# Substitutions in a minibinder against TFB5

The target is TFB5, a small subunit of the general transcription and DNA repair factor IIH.

Target sequence: MSNVRTSRKGVLITCDVPTKQFILHLNSKQAQGFIINDLDETHLFVEASAVHEIREQLERLQEMNVYVRQA

Starting sequence of the 92-residue minibinder: NVIKYLKRLIKQLDKLEKDLDDGEEIYILDIFSNPKVNEEVIKILAAAFKMVGPGFKEYSSEDLYIIEAVLTKKELKKFRKILKKFLKELEQ

The predicted pose of the binder on its target:
Amino acid sequence: MSNVRTSRKGVLITCDVPTKQFILHLNSKQAQGFIINDLDETHLFVEASAVHEIREQLERLQEMNVYVRQA
Amino acid sequence: NVIKYLKRLIKQLDKLEKDLDDGEEIYILDIFSNPKVNEEVIKILAAAFKMVGPGFKEYSSEDLYIIEAVLTKKELKKFRKILKKFLKELEQ
Repeated sequence: MSNVRTSRKGVLITCDVPTKQFILHLNSKQAQGFIINDLDETHLFVEASAVHEIREQLERLQEMNVYVRQA
Repeated sequence: NVIKYLKRLIKQLDKLEKDLDDGEEIYILDIFSNPKVNEEVIKILAAAFKMVGPGFKEYSSEDLYIIEAVLTKKELKKFRKILKKFLKELEQ
């Protein structure tokens, strides 16, 4: 795990549309959101503290996709 | 569309560069859910990060591609310029 010290302004996420929708979904499930700015169709600016949860949930989603593909 | 994607990214990088103070760094996280569909964009981003020079971390599987990098303001400016060069080549 890297101890990344970003700027005080957060983390720029560049992504594809499905990933952005997934991250928006994750944000909606939290009482206090972690999205600082919704920039455009494929870009978000998020709190650095959210990166671990985002990566963890993406890896979980990937495991589910493996089951679907092998069927 | 790769051209439209790069135009959006370059615009966001330009805004971010103007908002950064000298000495600040920015954390960038590229996340793609379908590497095959996004192959052209992914290759361009990876090439641009290599040309900037600082180390970056890559994770790749069948269903997920992630790059993470921390760039100084100078490196961000260089990254944006490299992407502009790639964009020009694609528009020819």

The site centres on the target strand running from V11 to C15. The binder's first strand, around positions 26 to 32, lies alongside it and pairs with it through backbone hydrogen bonds. The binder's first helix covers neighbouring target residues, including L39, D40, T42 and H43, while its later strands and a loop reach the target helix bearing R55, L58, Q62 and R69.

All structures and binding effects described here are computed, and none has been measured. Each round makes one substitution in the best design so far, initially the starting sequence.

## Round 1: Y27I

Y27, in the binder's first strand, packs against target V11 and V51, and its backbone hydrogen-bonds to target L12. Compared with the starting design, Y27I produces tighter predicted binding and is carried forward.

The isoleucine keeps V11, trades V51 for target R8 and A48, and adds backbone pairing with target G10. Binder I26 and L29 gain packing nearby, although binder Y5 loses touch with target C15. A compact, beta-branched side chain favours strand geometry, and it probably lets the two strands settle together over a longer stretch.

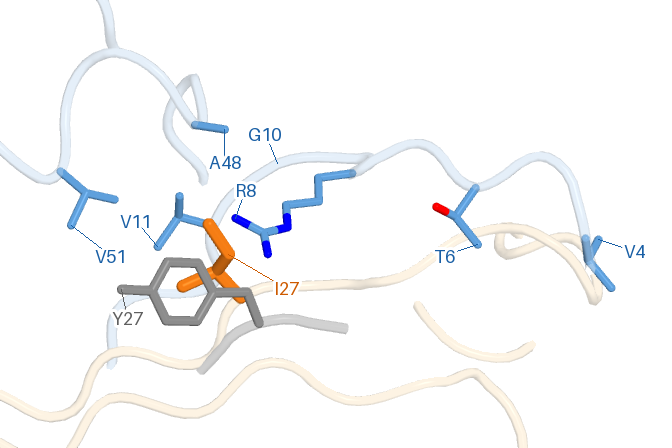
Y27I is shown near target R8, G10, V11, A48 and V51, with the old side chain in gray, the new one in orange and target residues in blue. The close-ups each come from a single predicted structure, whose polar contacts are dashed; only those that persist from model to model count as bonds in the text.

## Round 2: N34Y

N34 sits in the binder loop after the first strand and has no lasting contact with the target. The binder carrying N34Y is predicted to roughly match the best design so far, so asparagine stays.

The tyrosine finds no partner either. Some contacts shift elsewhere, with binder S33 exchanging a hydrogen bond to target D16 for one to T19, but the changes seem to balance. An aromatic ring has little to offer where it meets no target surface.

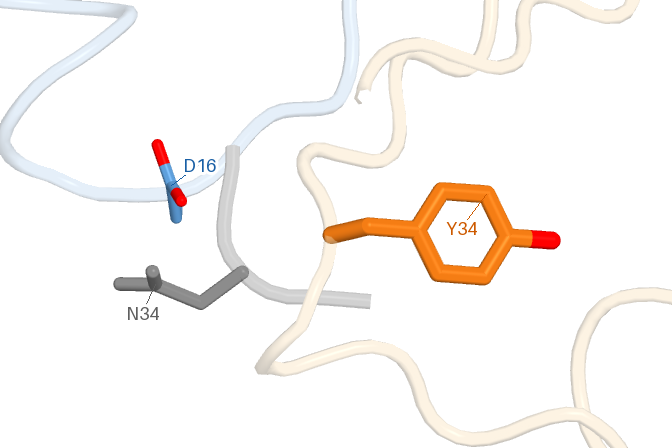
N34Y is shown with target D16.

## Round 3: I26R

I26, at the start of the binder's first strand, packs against target G10 and F45. In the model, I26R appears severely detrimental to binding, and it is dropped.

The variant yields no reliable bound arrangement, so its contacts cannot be read. A reasonable inference is that the surface formed by a glycine and a phenylalanine needs a nonpolar partner. Arginine would bring a long, charged side chain that is costly to take out of water, close to the positively charged target K9.

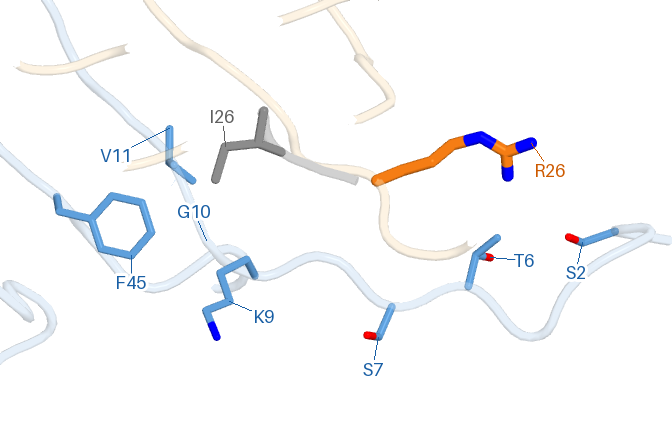
The I26R variant is laid onto the earlier design's pose, near target K9, G10, V11 and F45.

## Round 4: Q12D

Q12, on the binder's first helix, rests against target L12, L39 and H43 and hydrogen-bonds to target D40. Per the model, Q12D probably lowers affinity for the target, so glutamine is retained.

The shorter aspartate keeps only the packing on L39 and places its negative charge close to that of D40. Glutamine's amide can donate a hydrogen bond to a carboxylate, which a charged aspartate cannot do. Repulsion and reduced reach probably both contribute.

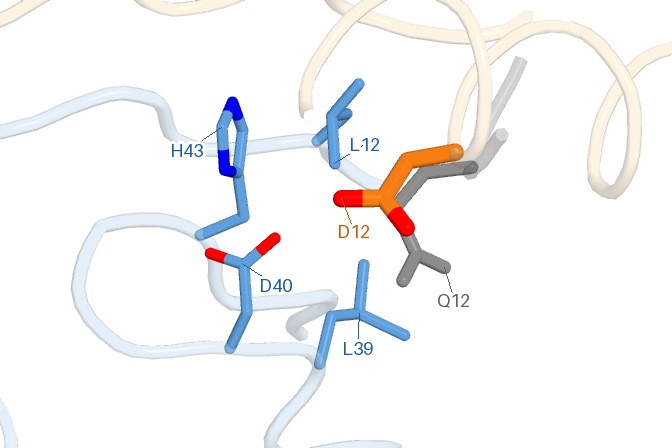
Q12D is shown with target L12, L39, D40 and H43.

## Round 5: Y5H

Y5, near the beginning of the binder's first helix, now packs against target T42. Set against the best design so far, Y5H gives about the same predicted binding and is not adopted.

Histidine rests on T42 too, suggesting that a smaller ring is enough for this contact. Binder Q12 slips away from target L12 at no evident cost.

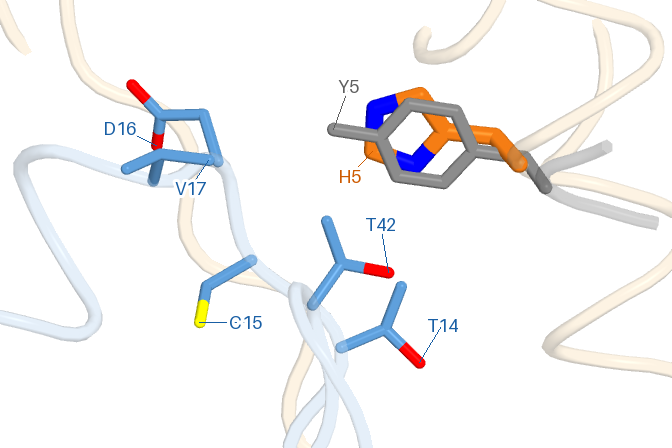
Y5H is shown with target T14, C15, D16, V17 and T42.

## Round 6: L20Y

L20 lies in the loop after the binder's first helix and packs against target K9. With L20Y, the binder is predicted to underperform the best design so far, and leucine stays.

Tyrosine still touches K9, but binder I26 loses its packing on target G10 and F45. New contacts from binder Y5 to target C15 and from binder L29 to target V51 evidently do not compensate. The larger ring may unseat I26, whose importance round 3 already suggests.

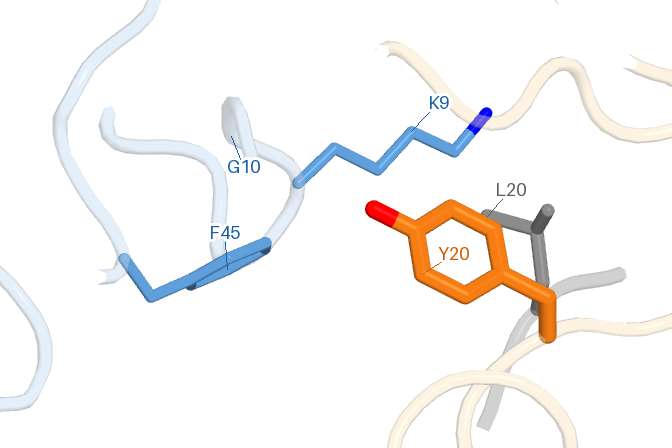
L20Y is shown with target K9, G10 and F45.

## Round 7: Y59W

Y59, in the binder's second strand, hydrogen-bonds to Q62 on the target helix. Y59W appears harmful to predicted binding and is set aside.

Tryptophan packs against Q62 but makes no hydrogen bond to it. The binder does gain backbone pairing between its G23 and target S7, without a net benefit. The likely lesson is that tyrosine's hydroxyl suits this polar partner better than extra ring surface does.

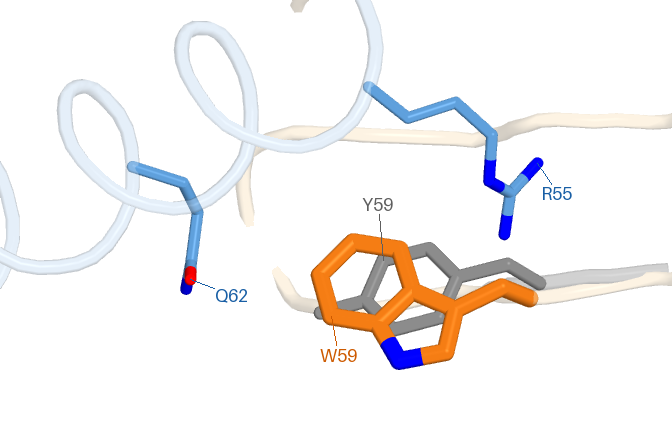
Y59W is shown with target R55 and Q62.

## Round 8: D63Q

D63, in a binder loop, forms a salt bridge with target R69. According to the model, D63Q probably leaves affinity about where it was, so aspartate is kept.

The glutamine gives up the salt bridge and packs against target Q62 instead. Salt bridges at the rim of an interface often contribute little, because water solvates both charges well. That may be why a modest packing contact can stand in for this one.

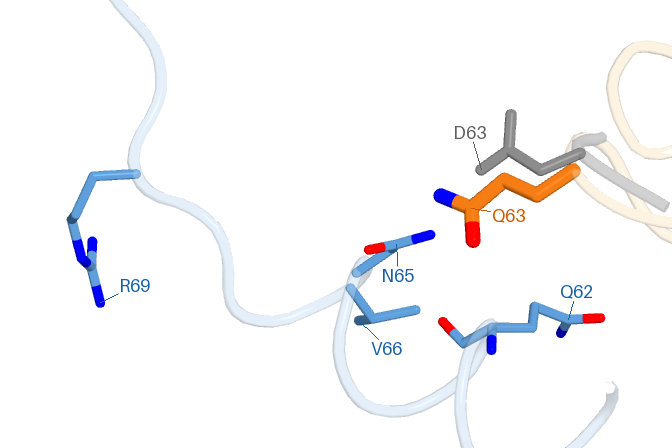
D63Q is shown with target Q62, N65, V66 and R69.

## Round 9: E24K

E24, in the loop leading into the binder's first strand, only grazes target S7 and K9. Relative to the best design so far, E24K produces much looser predicted binding and is discarded.

The lysine makes no persistent contact, and the only other loss is the packing of binder Q12 on target L12. Those changes do not explain so large an effect, but charge might. This stretch of the target carries R5, R8 and K9, so reversing a nearby negative charge could turn attraction into repulsion without any direct contact.

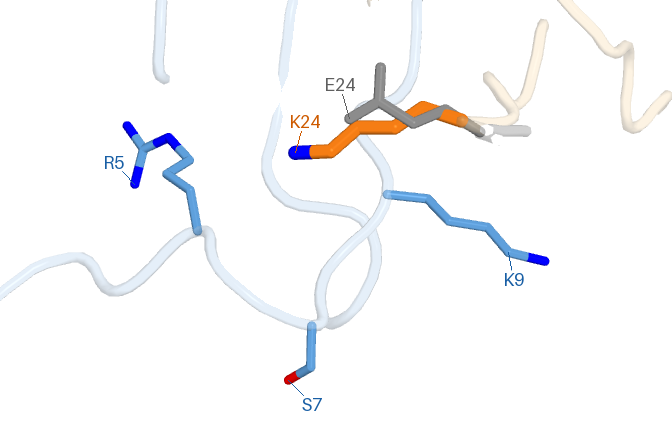
E24K is shown with target R5, S7 and K9.

## Round 10: I28F

I28, in the middle of the binder's first strand, packs against target L12. The binder bearing I28F is expected to bind less well than the best design so far, and isoleucine remains.

Phenylalanine still reaches L12, but binder Q12, I26 and L29 lose their packing on target L12, G10 and V11, respectively. Binder Y5 gains a hydrogen bond to the backbone of target C15. The ring is probably too bulky to fit without disturbing its neighbours.

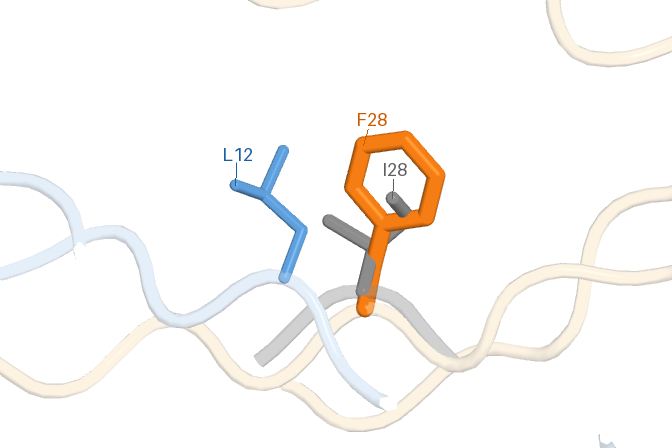
I28F is shown with target L12.

## Round 11: I28G

Binder I28, with its packing on target L12, is now replaced by glycine. I28G appears highly damaging to modelled binding and is not kept.

Glycine scarcely reaches L12. Binder Q12 and I26 also lose packing, and the salt bridge from binder D63 to target R69 disappears. Removing the side chain probably leaves a gap and makes the strand more flexible. Together with round 10, this suggests that the position needs a nonpolar side chain of moderate size.

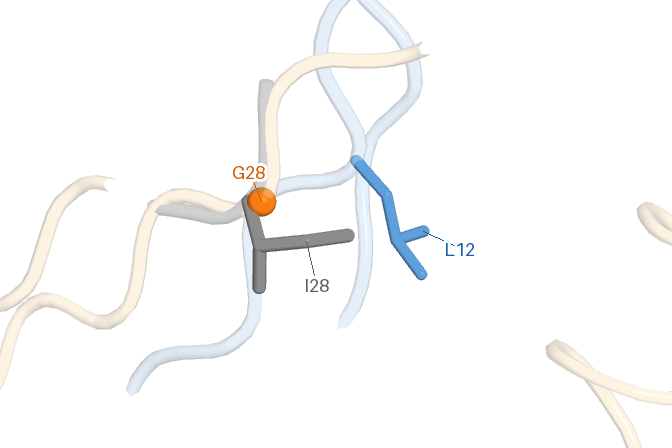
I28G is shown with target L12.

## Round 12: I31G

I31, toward the end of the binder's first strand, packs against target T19 and L58 while its backbone pairs with target T14 and D16. The model indicates that I31G probably lowers affinity sharply, so isoleucine stays.

Glycine retains only the backbone pairing with T14. Further along the strand, binder I28 and L29 lose packing on target L12 and V11, despite a few gains elsewhere. The isoleucine seems both to fill the space between the target's helices and to hold the binder backbone in shape for pairing.

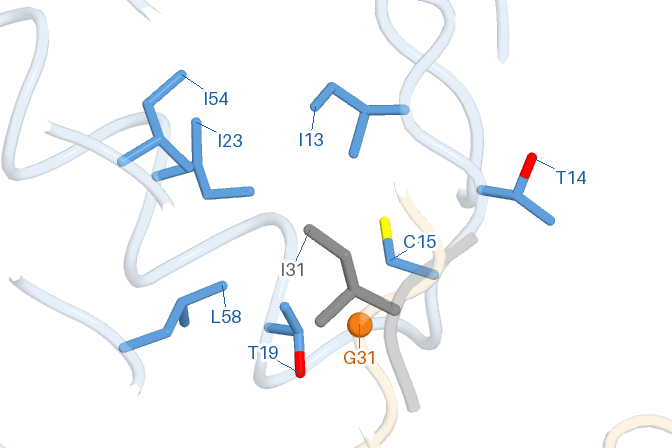
I31G is shown with target I13, T14, C15, T19, I23, I54 and L58.

## Round 13: I27F

Binder I27, introduced in round 1, packs against target R8, V11 and A48, and its backbone pairs with target G10 and L12. Compared with the best design so far, I27F produces looser predicted binding, and isoleucine is retained.

Phenylalanine keeps V11 and the pairing with L12 but loses R8, A48 and G10, much like the original tyrosine. Since both aromatics fare worse than isoleucine, the drawback is probably the ring's shape more than tyrosine's hydroxyl.

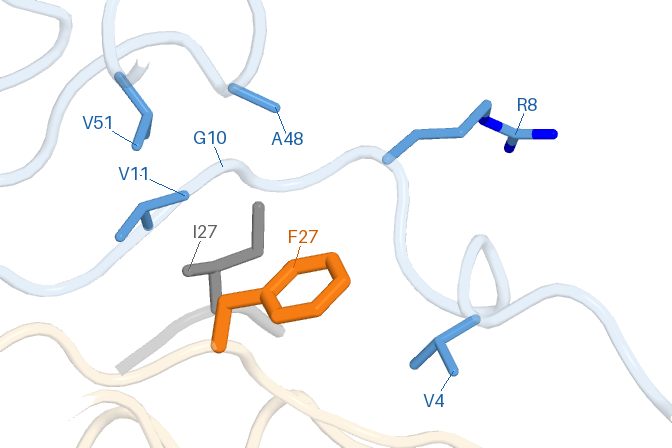
I27F is shown with target R8, G10, V11, A48 and V51.

## Round 14: D30A

D30, in the binder's first strand, hydrogen-bonds to target T14 in the starting design but by now only brushes it. The binder carrying D30A is predicted to outperform the best design so far and takes its place.

Alanine makes equally little contact with T14. However, binder Y5 gains a hydrogen bond to that threonine, while binder Q12 loses its packing on target L12. A carboxylate without a good partner is costly to shield from water, so removing it may relieve that penalty and leave T14 available to Y5.

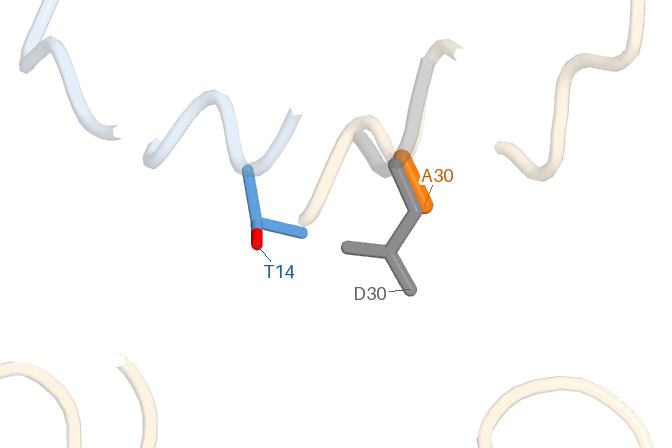
D30A is shown with target T14.

## Round 15: Y5H

With A30 in place, binder Y5 hydrogen-bonds to target T14 as well as packing on target T42. In this setting, Y5H appears inconsequential for predicted binding, and tyrosine stays.

Histidine keeps both interactions and adds packing on target C15, while binder Q12 and L13 gain contact with target L12. These additions bring no clear benefit. As in round 5, either polar ring seems able to do the job.

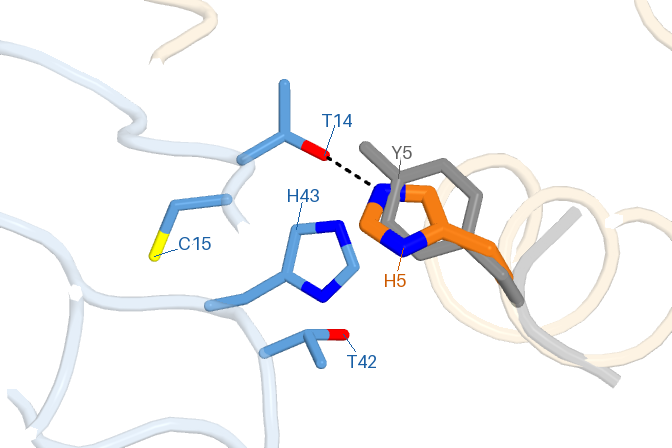
Y5H is shown with target T14, C15, T42 and H43.

## Round 16: N34S

Binder N34 still sits in its loop without a stable target contact. Per the model, N34S probably makes little difference to affinity, so it is not carried forward.

Serine does not engage the target either. With asparagine, tyrosine and serine all behaving alike, this side chain seems to lie outside the working interface.

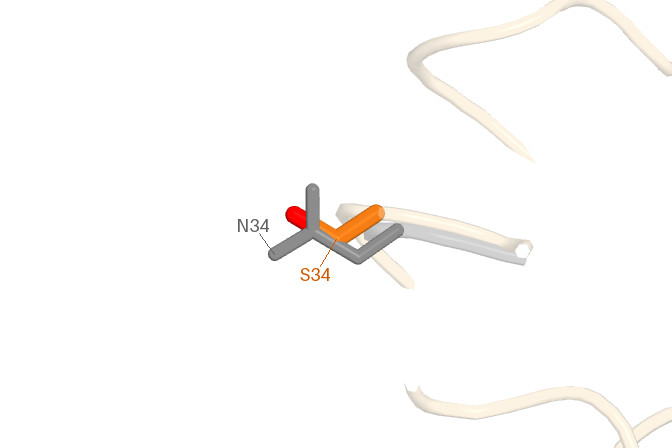
N34S is shown with no target residue close enough to be drawn.

## The best design

The best design overall carries Y27I+D30A. It is predicted to bind far better than the starting design, and its interface is modelled with confidence.

Final sequence: NVIKYLKRLIKQLDKLEKDLDDGEEIIILAIFSNPKVNEEVIKILAAAFKMVGPGFKEYSSEDLYIIEAVLTKKELKKFRKILKKFLKELEQ

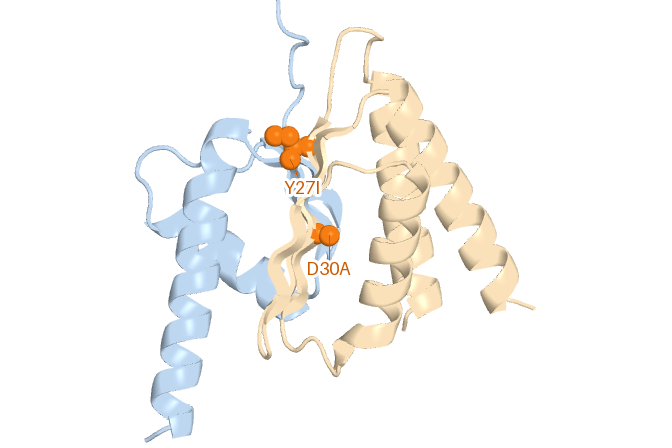
The whole final complex is shown with the target in pale blue, the binder in pale orange and the side chains that differ from the start as orange spheres.

## What this target wants from a binder

The predictions favour a binder strand that pairs with the target backbone from G10 to D16 and carries branched, nonpolar side chains. Isoleucine suits binder position 26 against target G10 and F45, position 27 against V11, position 28 near L12, and position 31 against T19 and L58. They disfavour arginine at 26, aromatic rings at 27 and 28, and glycine at 28 and 31. At binder position 30, beside target T14, a small neutral alanine is preferred to aspartate.

Around that strand, the predictions favour glutamine over aspartate at binder position 12 facing target D40, tyrosine over tryptophan at 59 facing target Q62, and leucine over tyrosine at 20 beside target K9. Binder position 24, near the target's basic loop, does much better with glutamate than with lysine, even with little direct contact.

The remaining positions tested look more forgiving: the predictions accept tyrosine or histidine at binder position 5, aspartate or glutamine at 63, and asparagine, tyrosine or serine at 34.